Researcher: The target is the regulatory protein YlbF from Loigolactobacillus: MIISENSVALLEQADRLAEAFAASAVFAAYQKQSQILAKDQAAQRQIATLQTLKTDYQQIKPYGHYAPGYRQLKHRLQQKTREVMLLPSVAAFKRAEMDLQTVLDEMSVQLASCVSPDVKVATGNPFYLTDRTKTDCISRSE

The starting minibinder is: MSEAERLYIEIYKEAGGTEEEAKEIIEELKKKPDYEKALASAILLAELIRKGKLPAEAFKLFS

Modeller: All structures and outcomes here are computed predictions, and real binding may differ.

Researcher: If we mutate the binder's Leu54 to Glu, should we expect an improvement?

Modeller: No, expect a large decline. Leu54 lies in a loop and rests against the target's Phe27, and with Glu the model finds no reliable complex. A charged carboxylate is probably a poor partner for that nonpolar ring. The starting design is the current lead.

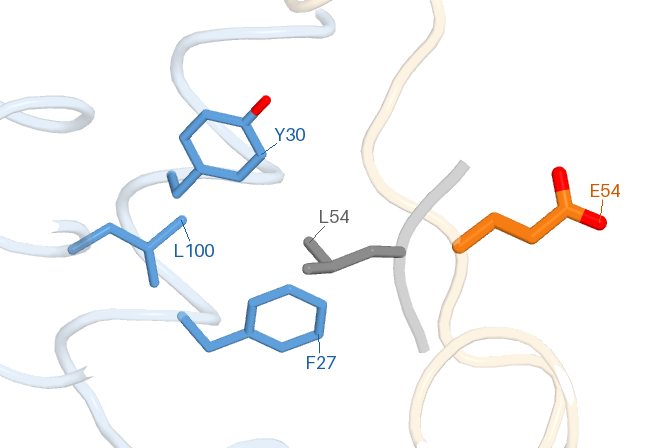
Leu54 to Glu near the target's Phe27, Tyr30 and Leu100, with the old side chain gray, the new one orange and target residues blue. The close-ups each come from a single predicted structure, whose polar contacts are dashed; the text goes by what most predictions agree on, which may be fewer bonds.

Researcher: How would you classify predicted binding with Glu36 to Met, Leu39 to Met, Ala40 to Met and Lys51 to Ser: increased, decreased or unchanged?

Modeller: Greatly decreased, with no dependable binding arrangement. All four sit in the binder's third helix. In the current lead, Glu36 hydrogen-bonds to the target's Ser116, Leu39 grazes Val115, Ala40 nestles against Leu111 and Ala112, and Lys51 forms a salt bridge with Asp15. Crowding at position 40 or losing that charge pair could hurt, but the effects cannot be separated.

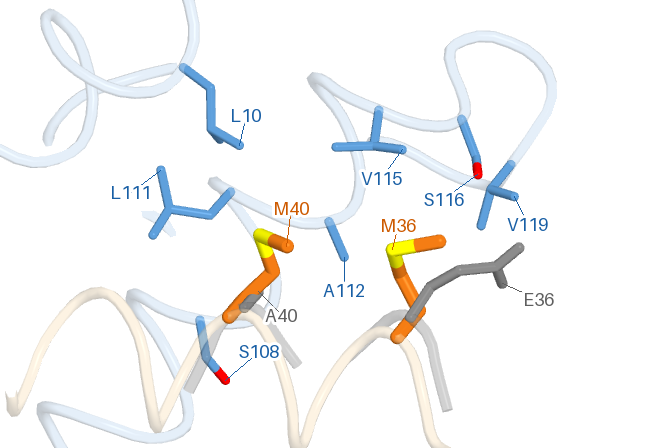
Ala40 to Met and Glu36 to Met, with target residues including Leu111, Ala112, Val115 and Ser116.

Researcher: Is it true that Ala40 to Met with Glu47 to Phe would leave binding unaffected?

Modeller: No, predicted binding drops steeply, and the placement becomes uncertain. Phe would remove the binder's Glu47 charge from beside the target's Asp15, but it brings a bulky ring toward Ala14. Met again enlarges position 40. Either might hold the helices apart.

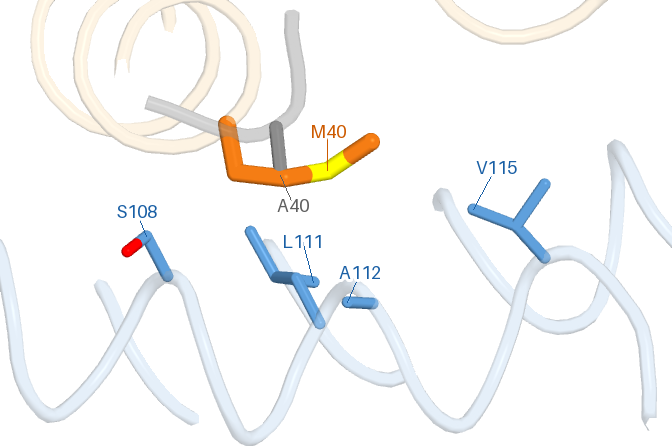
Ala40 to Met beside the target's Ser108, Leu111, Ala112 and Val115.

Researcher: Should we expect a gain from Ala40 to Ser alone?

Modeller: No, expect a decline. Ser retains the contacts with the target's Leu111 and Ala112, reaches Ser108 and hydrogen-bonds to the Ala112 backbone. The binder's Glu47 also picks up the target's Ala18. These additions don't explain the loss. Perhaps burying a hydroxyl in this snug spot costs more than its hydrogen bond repays.

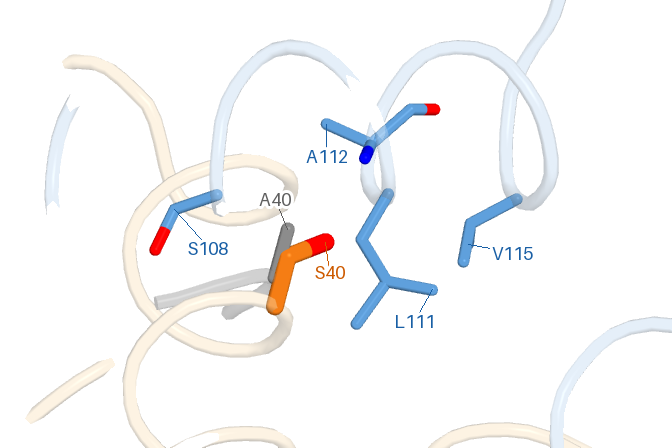
Ala40 to Ser among the target's Ser108, Leu111, Ala112 and Val115.

Researcher: Which way does the prediction go for Leu7 to Val with Leu44 to Ser?

Modeller: Far down, and no convincing complex forms. Leu7, in the binder's first helix, covers the target's Leu10 and Leu11. Leu44, in the third, fits among Leu17, Ala18, Leu104 and Met107. Both mutations shorten a side chain, plausibly leaving hydrophobic surface unfilled, though their shares are unknown.

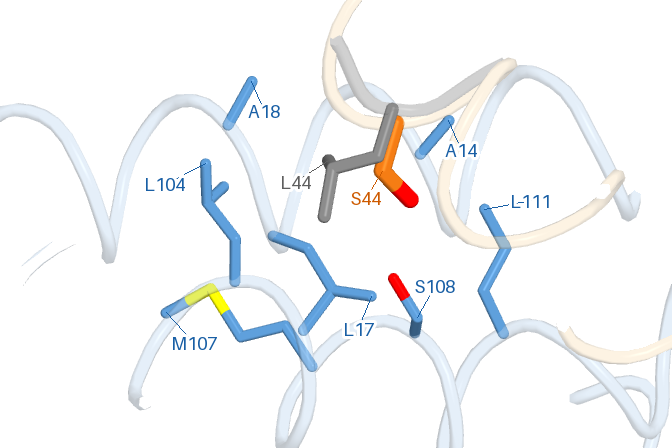
Leu44 to Ser, overlaid on the earlier design's pose, with target residues including Leu17, Ala18, Leu104 and Met107.

Researcher: Would binding be unaffected by Ala40 to Val with Leu44 to Lys?

Modeller: No, it is predicted to fall sharply, with no settled placement. Val adds a branch against the target's Leu111 and Ala112, while Lys brings a charge to the oily pocket around Leu17 and Met107. Either could be responsible.

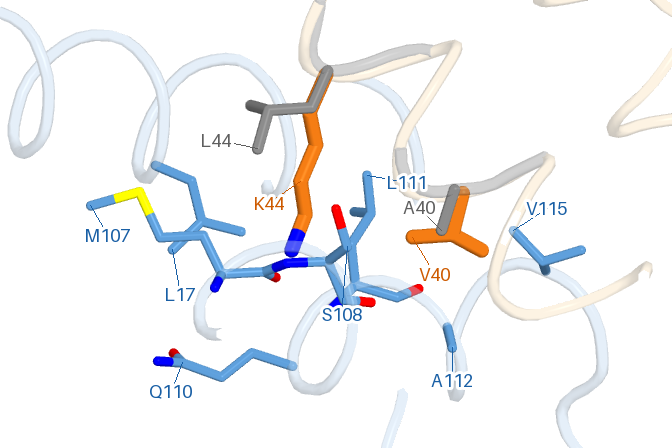
Leu44 to Lys and Ala40 to Val, overlaid on the earlier design's pose, near the target's Leu17, Met107, Leu111 and Ala112.

Researcher: If we introduce Glu47 to Thr, should the binder improve?

Modeller: Yes, improvement is expected. Glu47 leans on the target's Ala14, with its negative charge close to Asp15. Thr is short and neutral, and only brushes Ala14, Asp15 and Ala18. Relief of repulsion probably explains the gain, which comes despite the binder's Leu61 losing a backbone hydrogen bond to the target's Gln101. This candidate becomes the current lead.

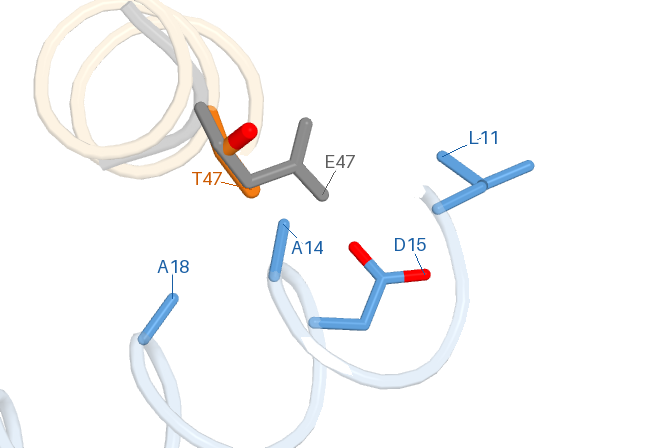
Glu47 to Thr near the target's Leu11, Ala14, Asp15 and Ala18.

Researcher: How would you classify Lys37 to Ser together with Ala40 to Ile?

Modeller: Predicted binding is much decreased, and the model cannot place the binder reliably. Lys37, in the third helix, forms a salt bridge with the target's Asp105 and lies against Val109. Ser has neither its charge nor its reach, and Ile may be too bulky against Leu111 and Ala112.

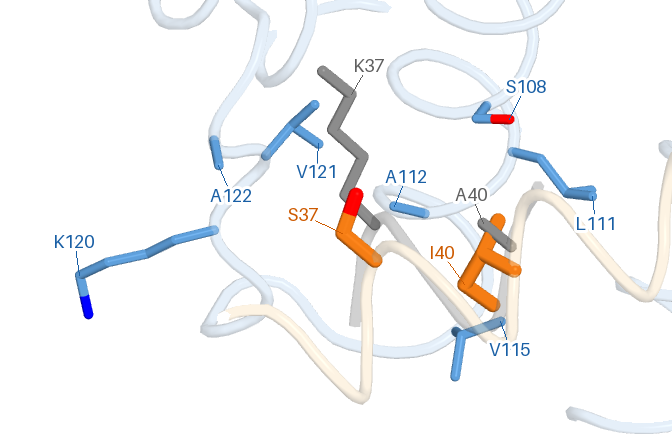
Ala40 to Ile and Lys37 to Ser, with target residues including Ser108, Leu111, Ala112 and Val115.

Researcher: Is Lys37 to Ser with Ile43 to Leu a neutral change?

Modeller: No, modelled binding drops heavily. Ser37 gives up the target's Asp105 and Val109 and scarcely reaches Ala112. Nearby in the same helix, Leu43 meets Leu10 and Ala14, whereas Ile meets Leu111. The binder's Glu3 also loses its hydrogen bond to the target's Ser4. Even a swap between isomers may redirect packing, but neither mutation is tested alone.

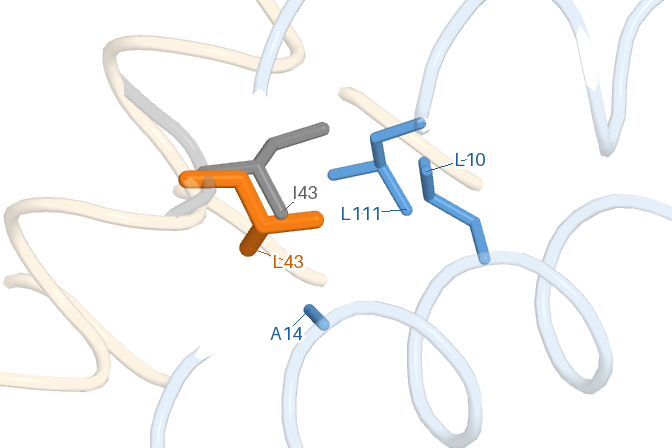
Ile43 to Leu beside the target's Leu10, Ala14 and Leu111.

Researcher: Should we expect improvement from Glu36 to Gln, Ile43 to Val, Leu48 to Tyr and Phe62 to Leu?

Modeller: No, expect a large decline, without a trustworthy complex. In the current lead, Glu36 touches the target's Val115 and Val119, Ile43 meets Leu111, Leu48 sits against Ala18 and Phe21, and Phe62, in the fourth helix, covers Gln101 and Leu104. Val and Leu remove hydrophobic bulk, while Tyr may crowd its site. No single cause can be assigned.

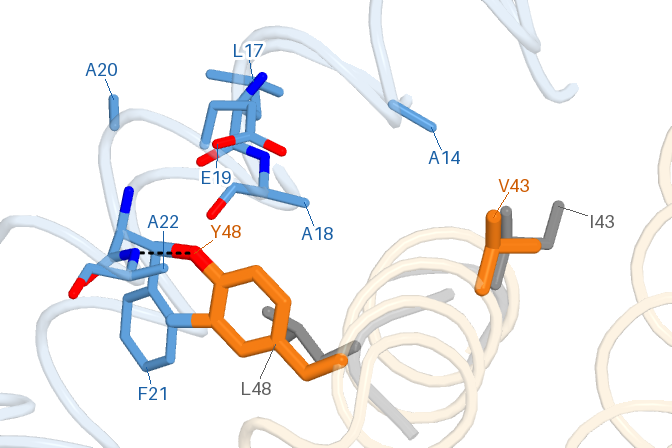
Leu48 to Tyr and Ile43 to Val, with target residues including Ala14, Leu17, Ala18 and Phe21.

Researcher: Does Glu36 to Ala increase binding, decrease it or leave it unchanged?

Modeller: It increases predicted binding. Ala rests on the target's Ser116 in place of Val115 and Val119. The binder's Ser2 now touches the target's Asp118, and Glu3 makes a backbone hydrogen bond with it, although their like charges come close. Removing a carboxylate from beside the valines may let the binder settle better, and Ala also favors helices. This is now the current lead.

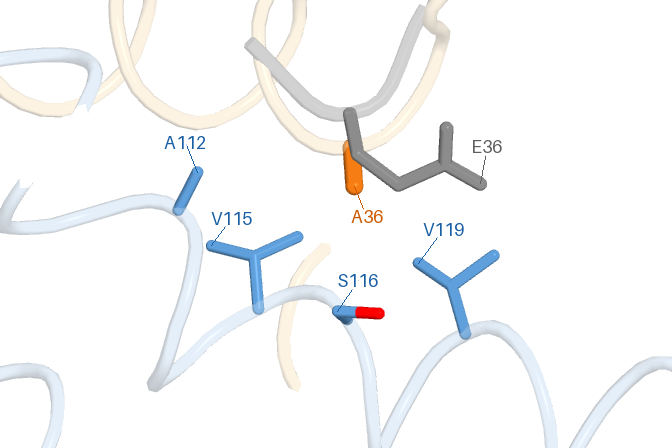
Glu36 to Ala near the target's Ala112, Val115, Ser116 and Val119.

Researcher: Is it true that Lys13 to Arg would leave binding unaffected?

Modeller: Yes, it is essentially unaffected in the prediction. Neither side chain makes lasting contact with the target from this first-helix position, and the charge is preserved. The current lead keeps Lys13.

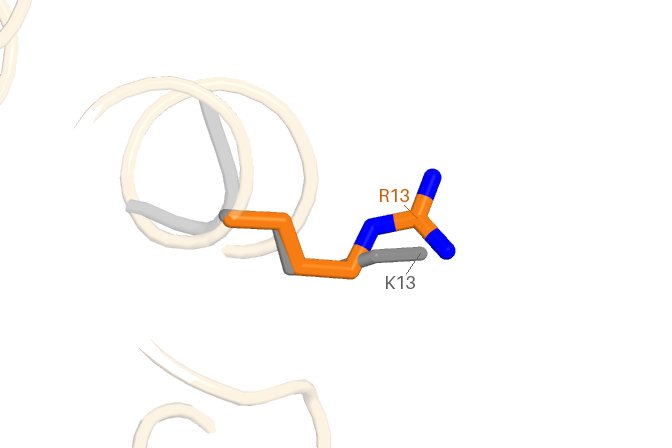
Lys13 to Arg, with no target residue close enough to be drawn.

Researcher: Would Glu3 to Leu, Tyr35 to His, Ala40 to Pro and Phe62 to Leu improve the binder?

Modeller: No, expect a severe decline and no reliable placement. Glu3 hydrogen-bonds to the target's Ser4 and Ser7, which a Leu side chain cannot do. Tyr35 lies against Val119, and Phe62 against Leu104, and both become smaller. Pro could also distort the third helix where it meets Leu111 and Ala112, though that is just one suspect.

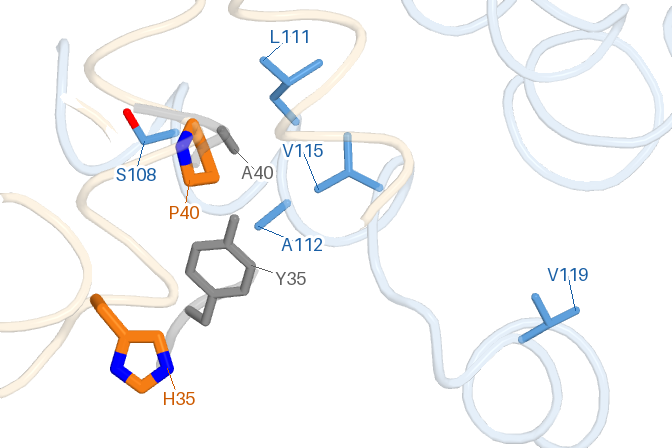
Ala40 to Pro and Tyr35 to His, with target residues including Leu111, Ala112 and Val119.

Researcher: How would you classify Lys37 to Arg with Leu61 to Lys?

Modeller: Predicted binding is increased. Arg37 stays against the target's Val109 but loses the Asp105 salt bridge, so that pairing seems dispensable. Leu61, in the fourth helix, contacts Glu97 and Gln101, whereas Lys only skims them and Tyr30. The binder's Phe62 gains the target's Tyr30, Glu97 and Leu100. That broader packing may help, as may a positive charge near Glu97. Both mutations enter the current lead, with the credit unresolved.

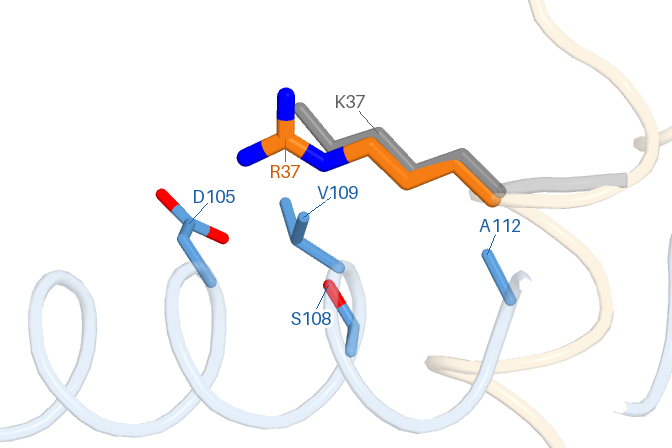
Lys37 to Arg near the target's Asp105, Ser108, Val109 and Ala112.

Researcher: Would Leu48 to Phe leave binding as it is?

Modeller: No, it is expected to drop substantially. Phe keeps the target's Ala18 and Phe21 and reaches Leu104, but the binder's Leu44 loses both Ala18 and Leu104. The ring seems to intrude on its neighbor's space. Tyr here also belongs to a weaker predicted candidate, consistent with limited room.

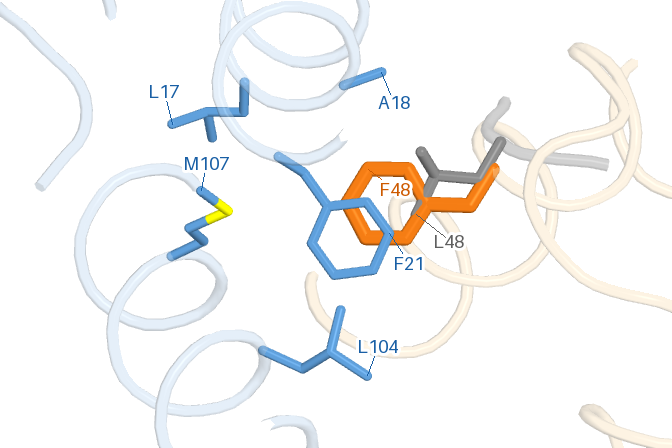
Leu48 to Phe among the target's Leu17, Ala18, Phe21, Leu104 and Met107.

Researcher: Should we expect improvement from Glu14 to Asp, Pro33 to Arg, Ser41 to Arg and Lys53 to Phe?

Modeller: Yes, improvement is expected. Positions 14 and 33 make no persistent target contact before or after. Ser41, in the third helix, only grazes the target's Ser108, while Arg lies against it and forms a salt bridge with Asp105. In the loop, Phe53 extends the old contact with Ala22 to Ala18 and Glu19. The binder's Leu44 loses the target's Leu104, but the new charge pair and ring contacts plausibly outweigh that. All four mutations are kept, with none individually proven.

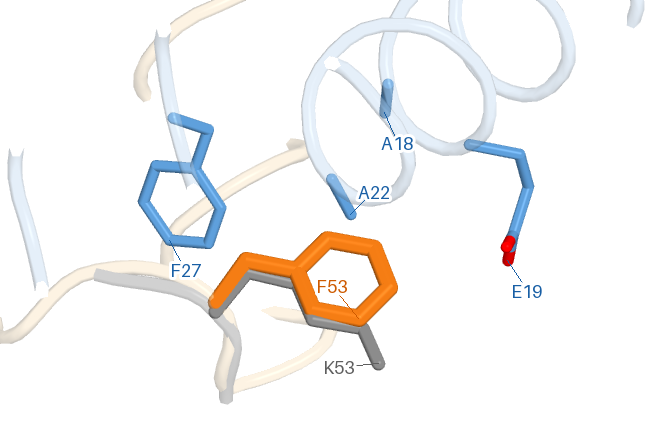
Lys53 to Phe beside the target's Ala18, Glu19, Ala22 and Phe27.

Researcher: Which design is best overall?

Modeller: That last candidate, which also carries Thr47, Ala36, Arg37 and Lys61. It is predicted to bind far better than the start, with a confidently modelled interface: MSEAERLYIEIYKDAGGTEEEAKEIIEELKKKRDYARALARAILLATLIRKGFLPAEAFKKFS

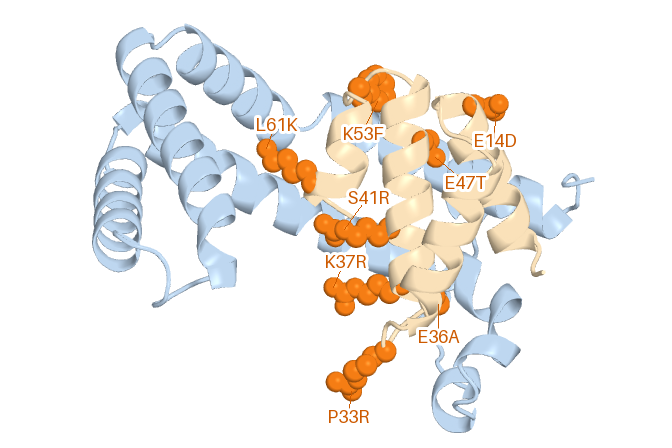
The final complex, with the target pale blue, the binder pale orange and side chains that differ from the start as orange spheres.

Researcher: What does this target want from a binder?

Modeller: The predictions favor a closely fitted hydrophobic core, carried mainly by the binder's third helix. That means Ala40 against the target's Leu111 and Ala112, Ile43 on Leu111, Leu44 by Leu17 and Met107, and Leu48 against Ala18 and Phe21. Around it, the binder's Leu7 covers the target's Leu10 and Leu11, Leu54 meets Phe27, Phe53 lies over Ala22, and Phe62 spans Tyr30, Leu100 and Leu104.

At the acidic rim they favor positive side chains: the binder's Arg41 pairs with the target's Asp105, Arg50 with Asp15, Lys51 with Asp15 and Glu19, and Lys61 with Glu97. Binder positions 36 and 47 do better small and neutral, and position 37 appears to suit a long basic residue.

The clearest things to avoid in the binder are Glu at 36, 47 or 54, Ser at 40 and Phe at 48. Larger residues at 40, polar ones at 44 and Ser at 37 also look unfavorable, though that evidence comes only from combined mutations.